# Minibinder mutations against a bacterial acylphosphatase

The target is a bacterial acylphosphatase: MKRMQVFFSGRVQGVGFRFTAERLARRFEVTGFVRNLEDGRVEVVAEGEEPELVRFLTAIRESGMKYHIENVETKWTEPVGTFRKFGINY

The starting binder is: GLFDPNYDYKLLGKSITPHIFKDPDDPKKLVLGIERAKTYLVTDKKTGKQFELTKSKIKHYDFPKSDLKKGLKFVKKLIKANKKKADVSFRLSV

The two are predicted to dock like this:
Amino acid sequence: MKRMQVFFSGRVQGVGFRFTAERLARRFEVTGFVRNLEDGRVEVVAEGEEPELVRFLTAIRESGMKYHIENVETKWTEPVGTFRKFGINY
Amino acid sequence: GLFDPNYDYKLLGKSITPHIFKDPDDPKKLVLGIERAKTYLVTDKKTGKQFELTKSKIKHYDFPKSDLKKGLKFVKKLIKANKKKADVSFRLSV
Repeated sequence: MKRMQVFFSGRVQGVGFRFTAERLARRFEVTGFVRNLEDGRVEVVAEGEEPELVRFLTAIRESGMKYHIENVETKWTEPVGTFRKFGINY
Repeated sequence: GLFDPNYDYKLLGKSITPHIFKDPDDPKKLVLGIERAKTYLVTDKKTGKQFELTKSKIKHYDFPKSDLKKGLKFVKKLIKANKKKADVSFRLSV
């Protein structure tokens, strides 16, 4: 079990990013959330097994969002264990 | 983004991850994504707490499926040029 906090930069808001991430999350055994940040980035926080988290992140980067994403920052930490599903936070 | 002055950053390593995959928007095309990443050990100056942070830049290039051999040749050259300077892992999803 690991936790990743991921920040996507680029033309990432107003393009269906959160919907895409939530739909993709259903294909993986991950929990957490996606949200827009006031600074224009999109944040994904996810918990699961590290290979699943890496596959989930890869799926986002290869999706229809691919040309919107310019930079990615990923912080790896210990899981908190409070999520039951993956959803959109507002 | 930017480095935060409240933290110390120690470079642990560099990676380059080329990936050839099907274009989700065009079934006749492939995409070469090249992720260049740096991984840091980050230390909070005040508390001493540490975590790992990866900062990545990603570039994408589309190309016709018929050019798969050319794409593979390019990736092979990229790997050879960089494997002593960075961790290199190629992914092929076609």

All structures here are computer models, and the binding outcomes are predictions drawn from them, not measurements.

## Binder strands facing the target's helices and strands

Suppose the binder carried H19N/H60E. Would it become a poorer binder of the target? Yes, it is predicted to be far poorer than the baseline, the best design so far, which is now the starting sequence. H19, on the binder's first strand, hydrogen-bonds to target E62. H60, on its third strand, hydrogen-bonds to the backbone of target K66 and rests against K66 and Y67. The variant cannot be placed reliably on the target, and neither mutation can be blamed alone. Both are dropped.

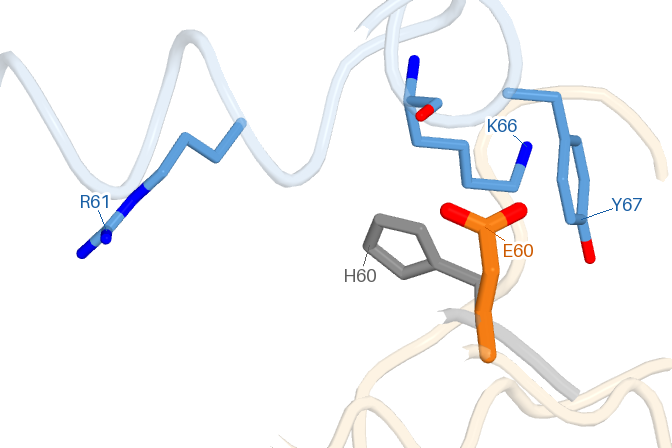
H60E, with the variant laid onto the earlier pose, showing the old side chain in gray, the new one in orange and target R61, K66 and Y67 in blue. Each close-up shows one of several predicted models, with close polar atoms joined by dashes; only those that persist from model to model count as bonds in the text.

Is F21K a mutation you would regret ordering? Probably, since predicted binding gets worse. F21, on the binder's first strand, lies against target K66. The new lysine touches target K66 and Y67, but brings its positive charge close to that of K66. Repulsion is a plausible cause of the loss, and the phenylalanine stays.

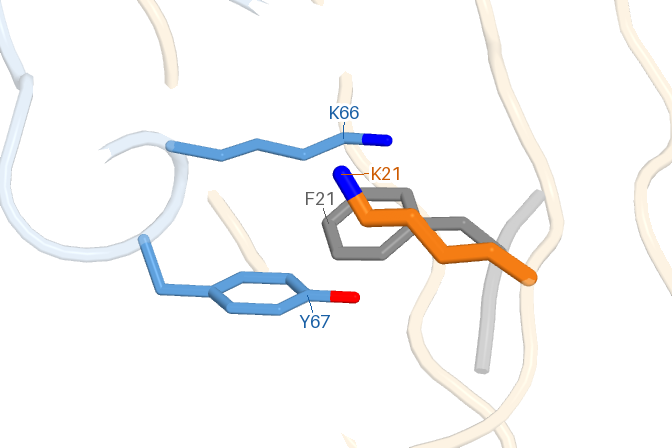
F21K beside target K66 and Y67, with the old binder laid onto the new pose.

What is the likely effect of F51S? No real change in binding is predicted. F51, on the binder's third strand, leans on target K75, whereas the small serine only grazes target K75, W76 and T77. Binder L53 meanwhile gains a contact with target E73, which may offset the loss. The ring seems dispensable here, but a tie leaves the baseline as it is.

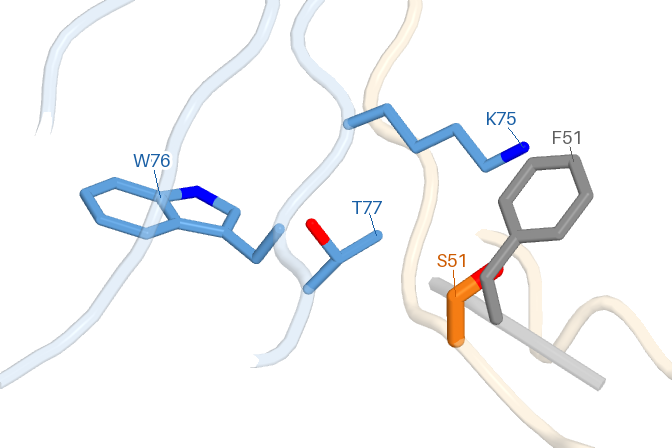
F51S near target K75, W76 and T77.

How does E35R/I58R change affinity for the target? It is predicted to lower it sharply. E35, on the binder's second strand, forms a salt bridge with target R61. Binder I58, on the third strand, packs against that same arginine and pairs its backbone with target E70. The variant has no dependable modeled position. Two new positive charges near R61 could well repel it, although this step cannot separate their effects.

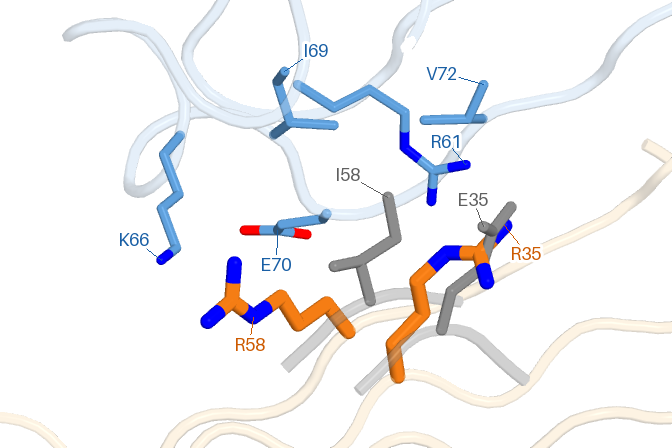
I58R and E35R with target R61, K66, I69, E70 and V72.

Does L53V leave binding unchanged? Yes, the prediction is about the same, so the baseline keeps its leucine. L53, on the binder's third strand, contacts target K75, and the shorter valine contacts both K75 and E73. Either hydrophobic side chain can apparently lie along the carbon stems of these charged residues.

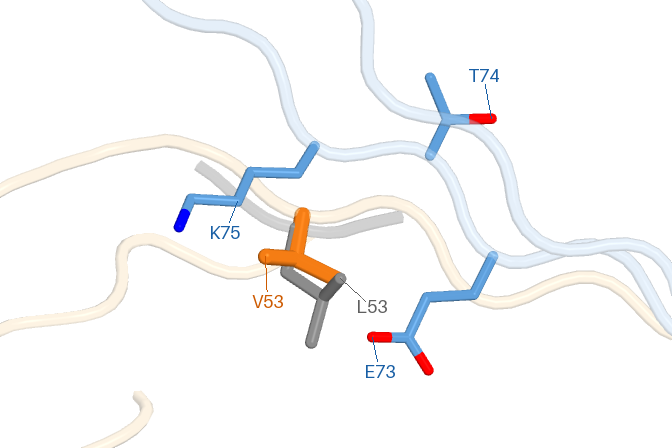
L53V across from target E73, T74 and K75.

## Around target R61, K66 and Y67

Gain, loss or no change from P24Q? No real change is predicted. P24, in a binder loop, sits against target K66. Glutamine instead touches target S63 and hydrogen-bonds to the backbone of G64. The new contacts seem to be an even trade for the old one, and the mutation is not carried forward.

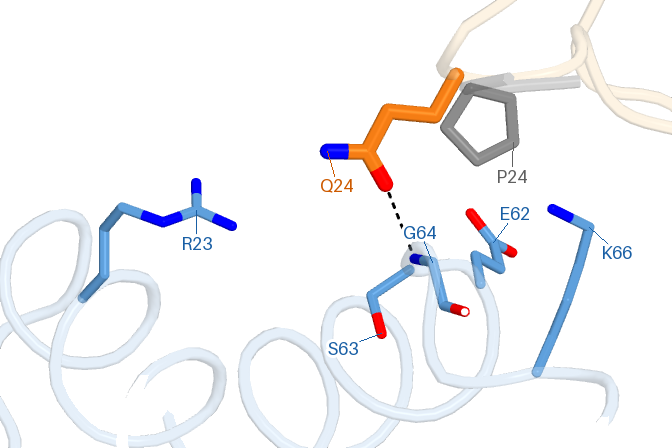
P24Q with target R23, E62, S63, G64 and K66.

Suppose I58K were present. Would the binder be a poorer one? Yes, a much poorer one, according to the prediction. The mutation puts a positive charge where the binder's third strand offers a hydrophobic surface to target R61, and modeling finds no trustworthy arrangement of the complex. Lost packing and charge repulsion are reasonable suspects. Both also fit E35R/I58R, and here a large loss arises with binder E35 intact.

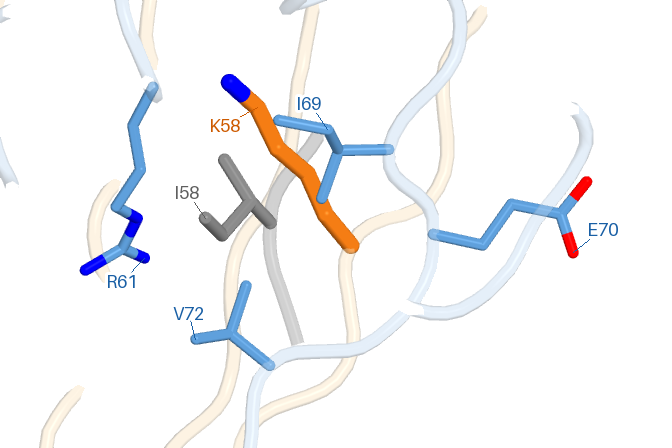
I58K with target R61, I69, E70 and V72.

Would you regret ordering V31F? Probably, as modeled binding weakens. V31, on the binder's second strand, packs against target K66, while phenylalanine meets target Y67 instead. An aromatic pairing can be favorable, but the larger ring may fit poorly between the two proteins. The baseline retains valine.

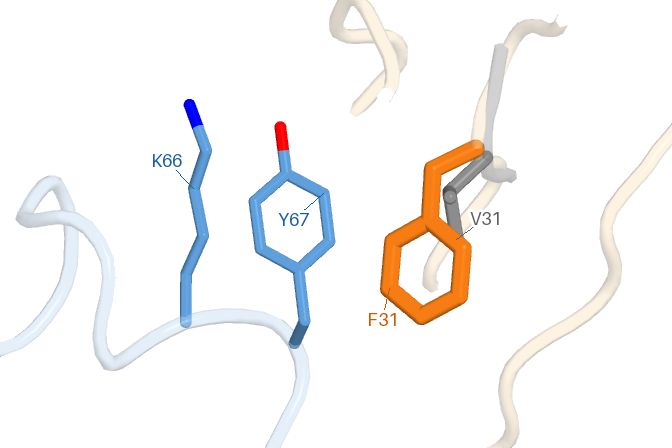
V31F near target K66 and Y67, with the old binder laid onto the new pose.

What is H60F likely to do? A large loss in binding is predicted. Phenylalanine keeps a flat ring at this spot on the binder's third strand, but lacks the nitrogen atoms that let histidine hydrogen-bond to the backbone of target K66. The variant's placement is too uncertain to reveal new contacts. Still, the result suggests that a ring alone is not enough.

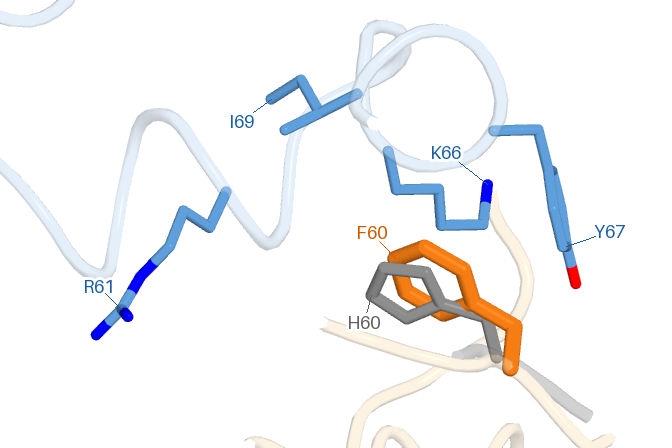
H60F with target R61, K66, Y67 and I69, the variant laid onto the earlier pose.

How does H60R change affinity? The computed affinity stays about where it is. Arginine preserves the hydrogen bond to the backbone of target K66, adds one to the backbone of I69 and still lies against Y67, though it no longer packs against K66. Its flat, nitrogen-rich tip appears to stand in for histidine without improving on it, and the binder keeps H60.

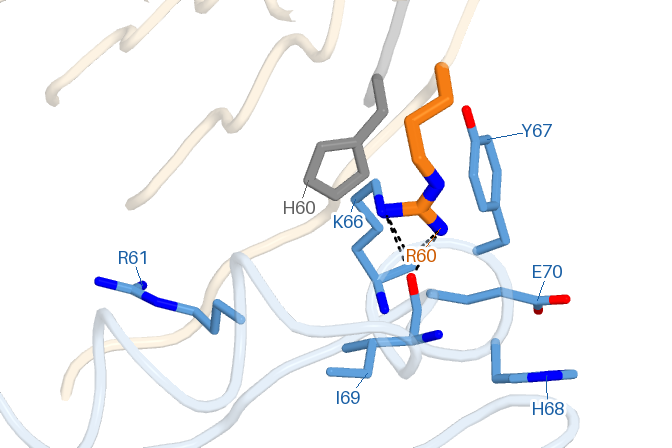
H60R among target R61, K66, Y67, H68, I69 and E70.

## The middle of the paired strands

Does S56A leave binding unchanged? No, predicted binding goes up, and S56A enters the baseline. This residue lies where the binder's third strand runs alongside a target strand. Serine and alanine both pair their backbone with target V72 and touch that valine. Elsewhere, binder F51 gains a contact with target T77, and binder I58 with target N71. A methyl group probably suits the hydrophobic valine better than a polar hydroxyl does, and may let the strands settle together.

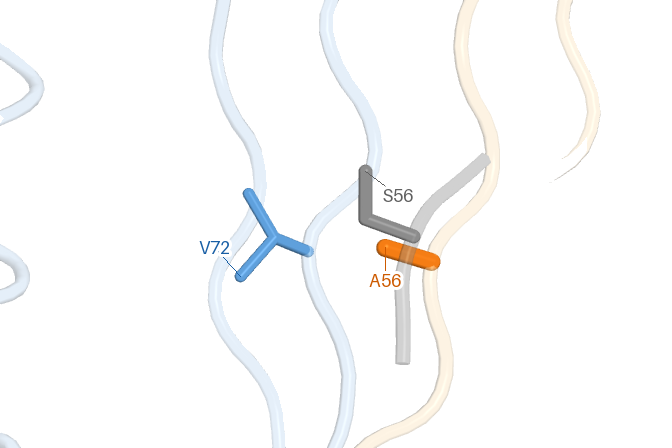
S56A opposite target V72.

Gain, loss or no change from K57R? Essentially no change is predicted against the new baseline. On the binder's third strand, lysine and arginine alike only brush target E70 and N71, so a swap that preserves charge presumably has little to act on. The contact between binder F51 and target T77 disappears at no evident cost. K57 stays.

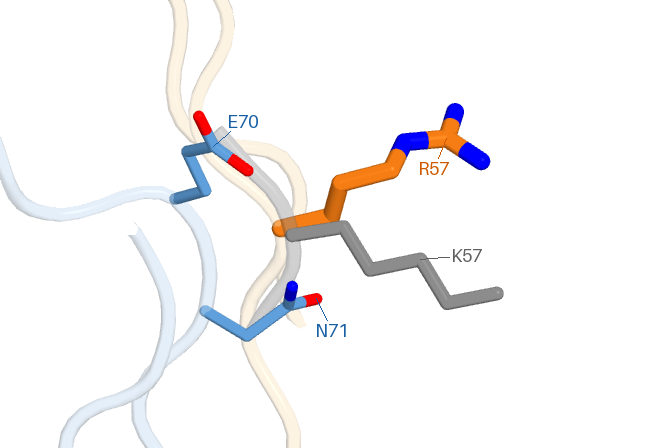
K57R near target E70 and N71.

## The patch around target Y67

Suppose the binder had H60Q. Would it bind more poorly? Yes, it is expected to, and the mutation is set aside. Like the baseline's histidine, glutamine hydrogen-bonds to the backbone of target K66 and rests on Y67, so the contacts do not explain the loss. Making that hydrogen bond is evidently no guarantee of matching histidine.

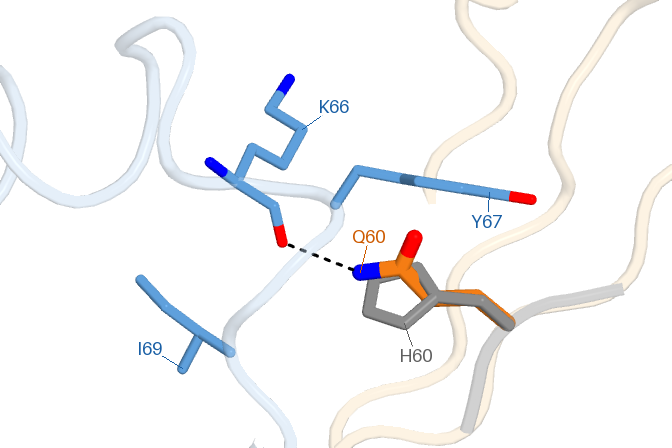
H60Q with target K66, Y67 and I69.

Is D23H an order you would regret? No, it improves predicted binding and joins S56A in the baseline. Binder loop residue D23 forms a salt bridge with target K66 in the starting design, but with S56A present it merely skims target Y67. Histidine both packs against that tyrosine and hydrogen-bonds to it. Binder F21 also gains a contact with Y67, and binder D62 a hydrogen bond to it. A polar ring plausibly suits tyrosine, which offers an aromatic surface as well as a hydroxyl.

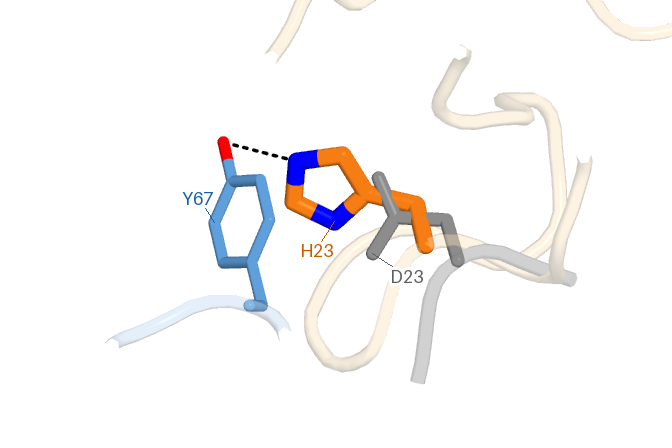
D23H beside target Y67.

What is the likely effect of P24L? A loss in binding is predicted, so proline remains. Binder P24 now rests on target Y67, whereas leucine makes only glancing contact with target G64. Binder H19 also loses its packing against target K66, F21 its packing against target Y67, and H23 its hydrogen bond to that tyrosine. Proline's rigid ring may help hold this arrangement together. The tolerated P24Q is no contradiction, since it belongs to a baseline without H23.

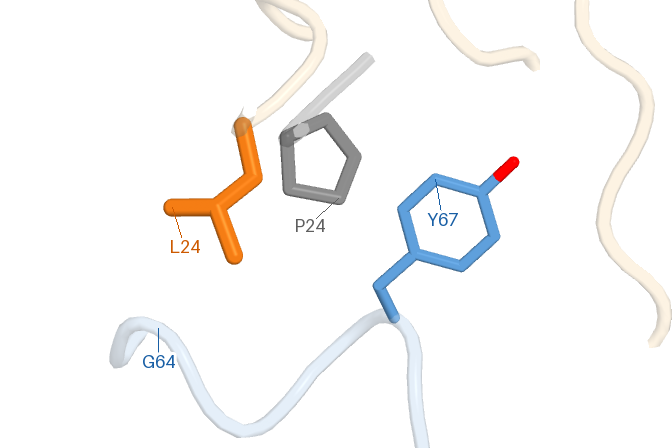
P24L with target G64 and Y67.

## Target W76 and other contact sites

How does E52I/R91K change affinity for the target? It raises the predicted affinity, and both mutations pass into the baseline. On the binder's third strand, isoleucine keeps the glutamate's backbone pairing and packing with target W76. In a binder loop, K91 keeps the arginine's packing and salt bridge with target E62. These unchanged contacts do not account for the gain. Isoleucine favors strands and could suit the tryptophan ring, but neither mutation is tested alone, so the credit belongs to the pair.

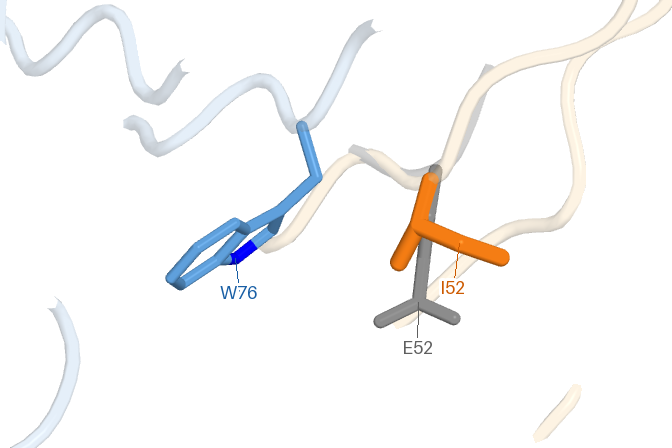
E52I beside target W76.

Does I52L/H60T leave binding unchanged? No, modeled binding goes down, and neither mutation is kept. Binder L52 holds the backbone hydrogen bond to target W76 but no longer packs against it. The short T60 loses the bond to the backbone of target K66 and hardly reaches Y67. A new hydrogen bond from binder H19 to target K66 does not make up the difference. Either mutation could contribute to the loss.

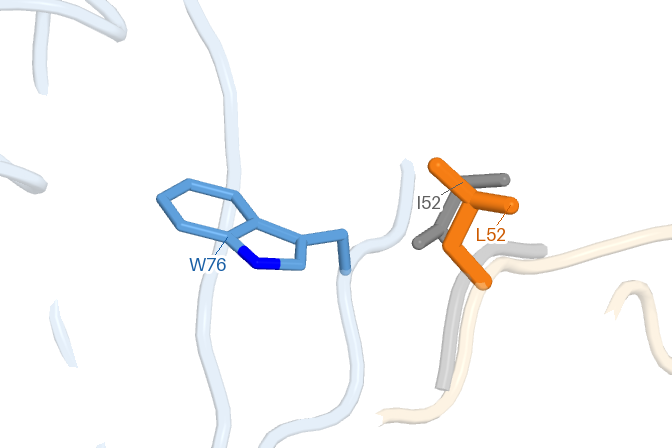
I52L beside target W76.

Gain, loss or no change from I52H/T54H? No appreciable change is predicted, and the baseline stands. Binder H52 maintains both packing and backbone pairing with target W76, while binder H54 pairs with target T74 just as threonine does. Backbone hydrogen bonds need no particular side chain, which may explain why this stretch of the third strand accepts the pair.

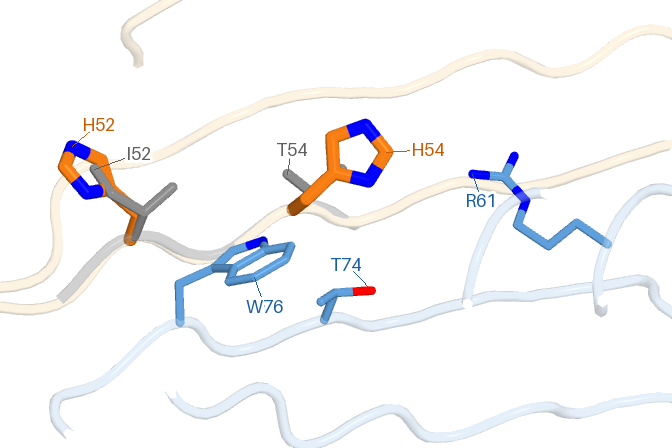
I52H and T54H with target R61, T74 and W76.

Suppose I52V were present. Would this become a poorer binder? No, it is predicted to be about as good as before, and isoleucine stays. Valine is a smaller branched side chain that also favors strands, and it preserves the backbone bond and packing with target W76. Isoleucine's extra carbon seems to add little.

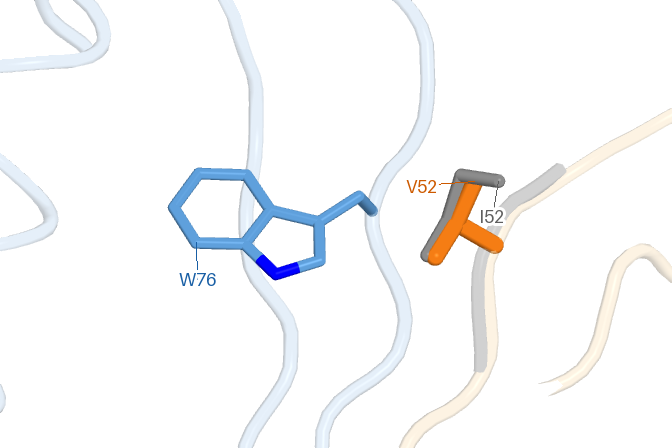
I52V beside target W76.

## What the target wants from a binder

The best design in the series carries D23H/E52I/S56A/R91K. It is predicted to bind far better than the starting design, with a confidently modeled interface.

Its sequence is: GLFDPNYDYKLLGKSITPHIFKHPDDPKKLVLGIERAKTYLVTDKKTGKQFILTKAKIKHYDFPKSDLKKGLKFVKKLIKANKKKADVSFKLSV

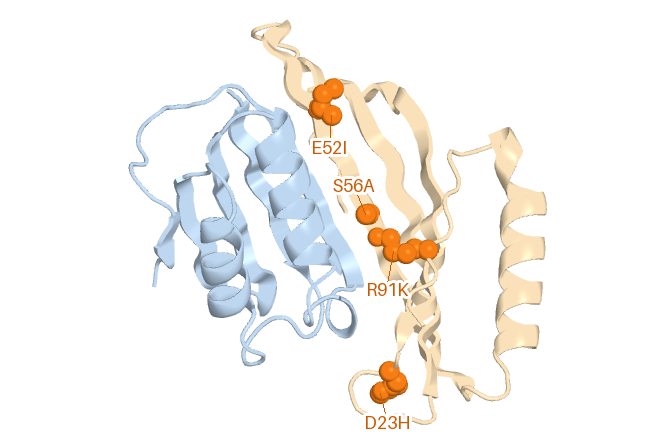
The whole final complex, with the target in pale blue, the binder in pale orange and the side chains that differ from the start as orange spheres.

The predictions favor a binder strand that pairs with the target's own, joining binder positions 52, 54, 56 and 58 through the backbone to target W76, T74, V72 and E70, respectively. Alanine is preferred to serine at binder position 56. At 52, isoleucine, valine and histidine all pack against target W76 in designs that fare alike. Binder positions 51, 53, 54 and 57 tolerate the substitutions tried.

Around target K66 and Y67, the predictions favor rings at binder F21, H23 and P24, with a compact valine at 31. Binder position 60 does best with histidine or arginine, which hydrogen-bond to the target backbone while lying against Y67. The best design also pairs opposite charges, binder E35 with target R61 and binder K91 with target E62.

The models argue against lysine at binder positions 21 and 58, near the target's positive side chains, and against arginines at 35 and 58 together. They also disfavor phenylalanine at 31, phenylalanine or glutamine at 60, and leucine at 24 once the binder's loop rests on target Y67.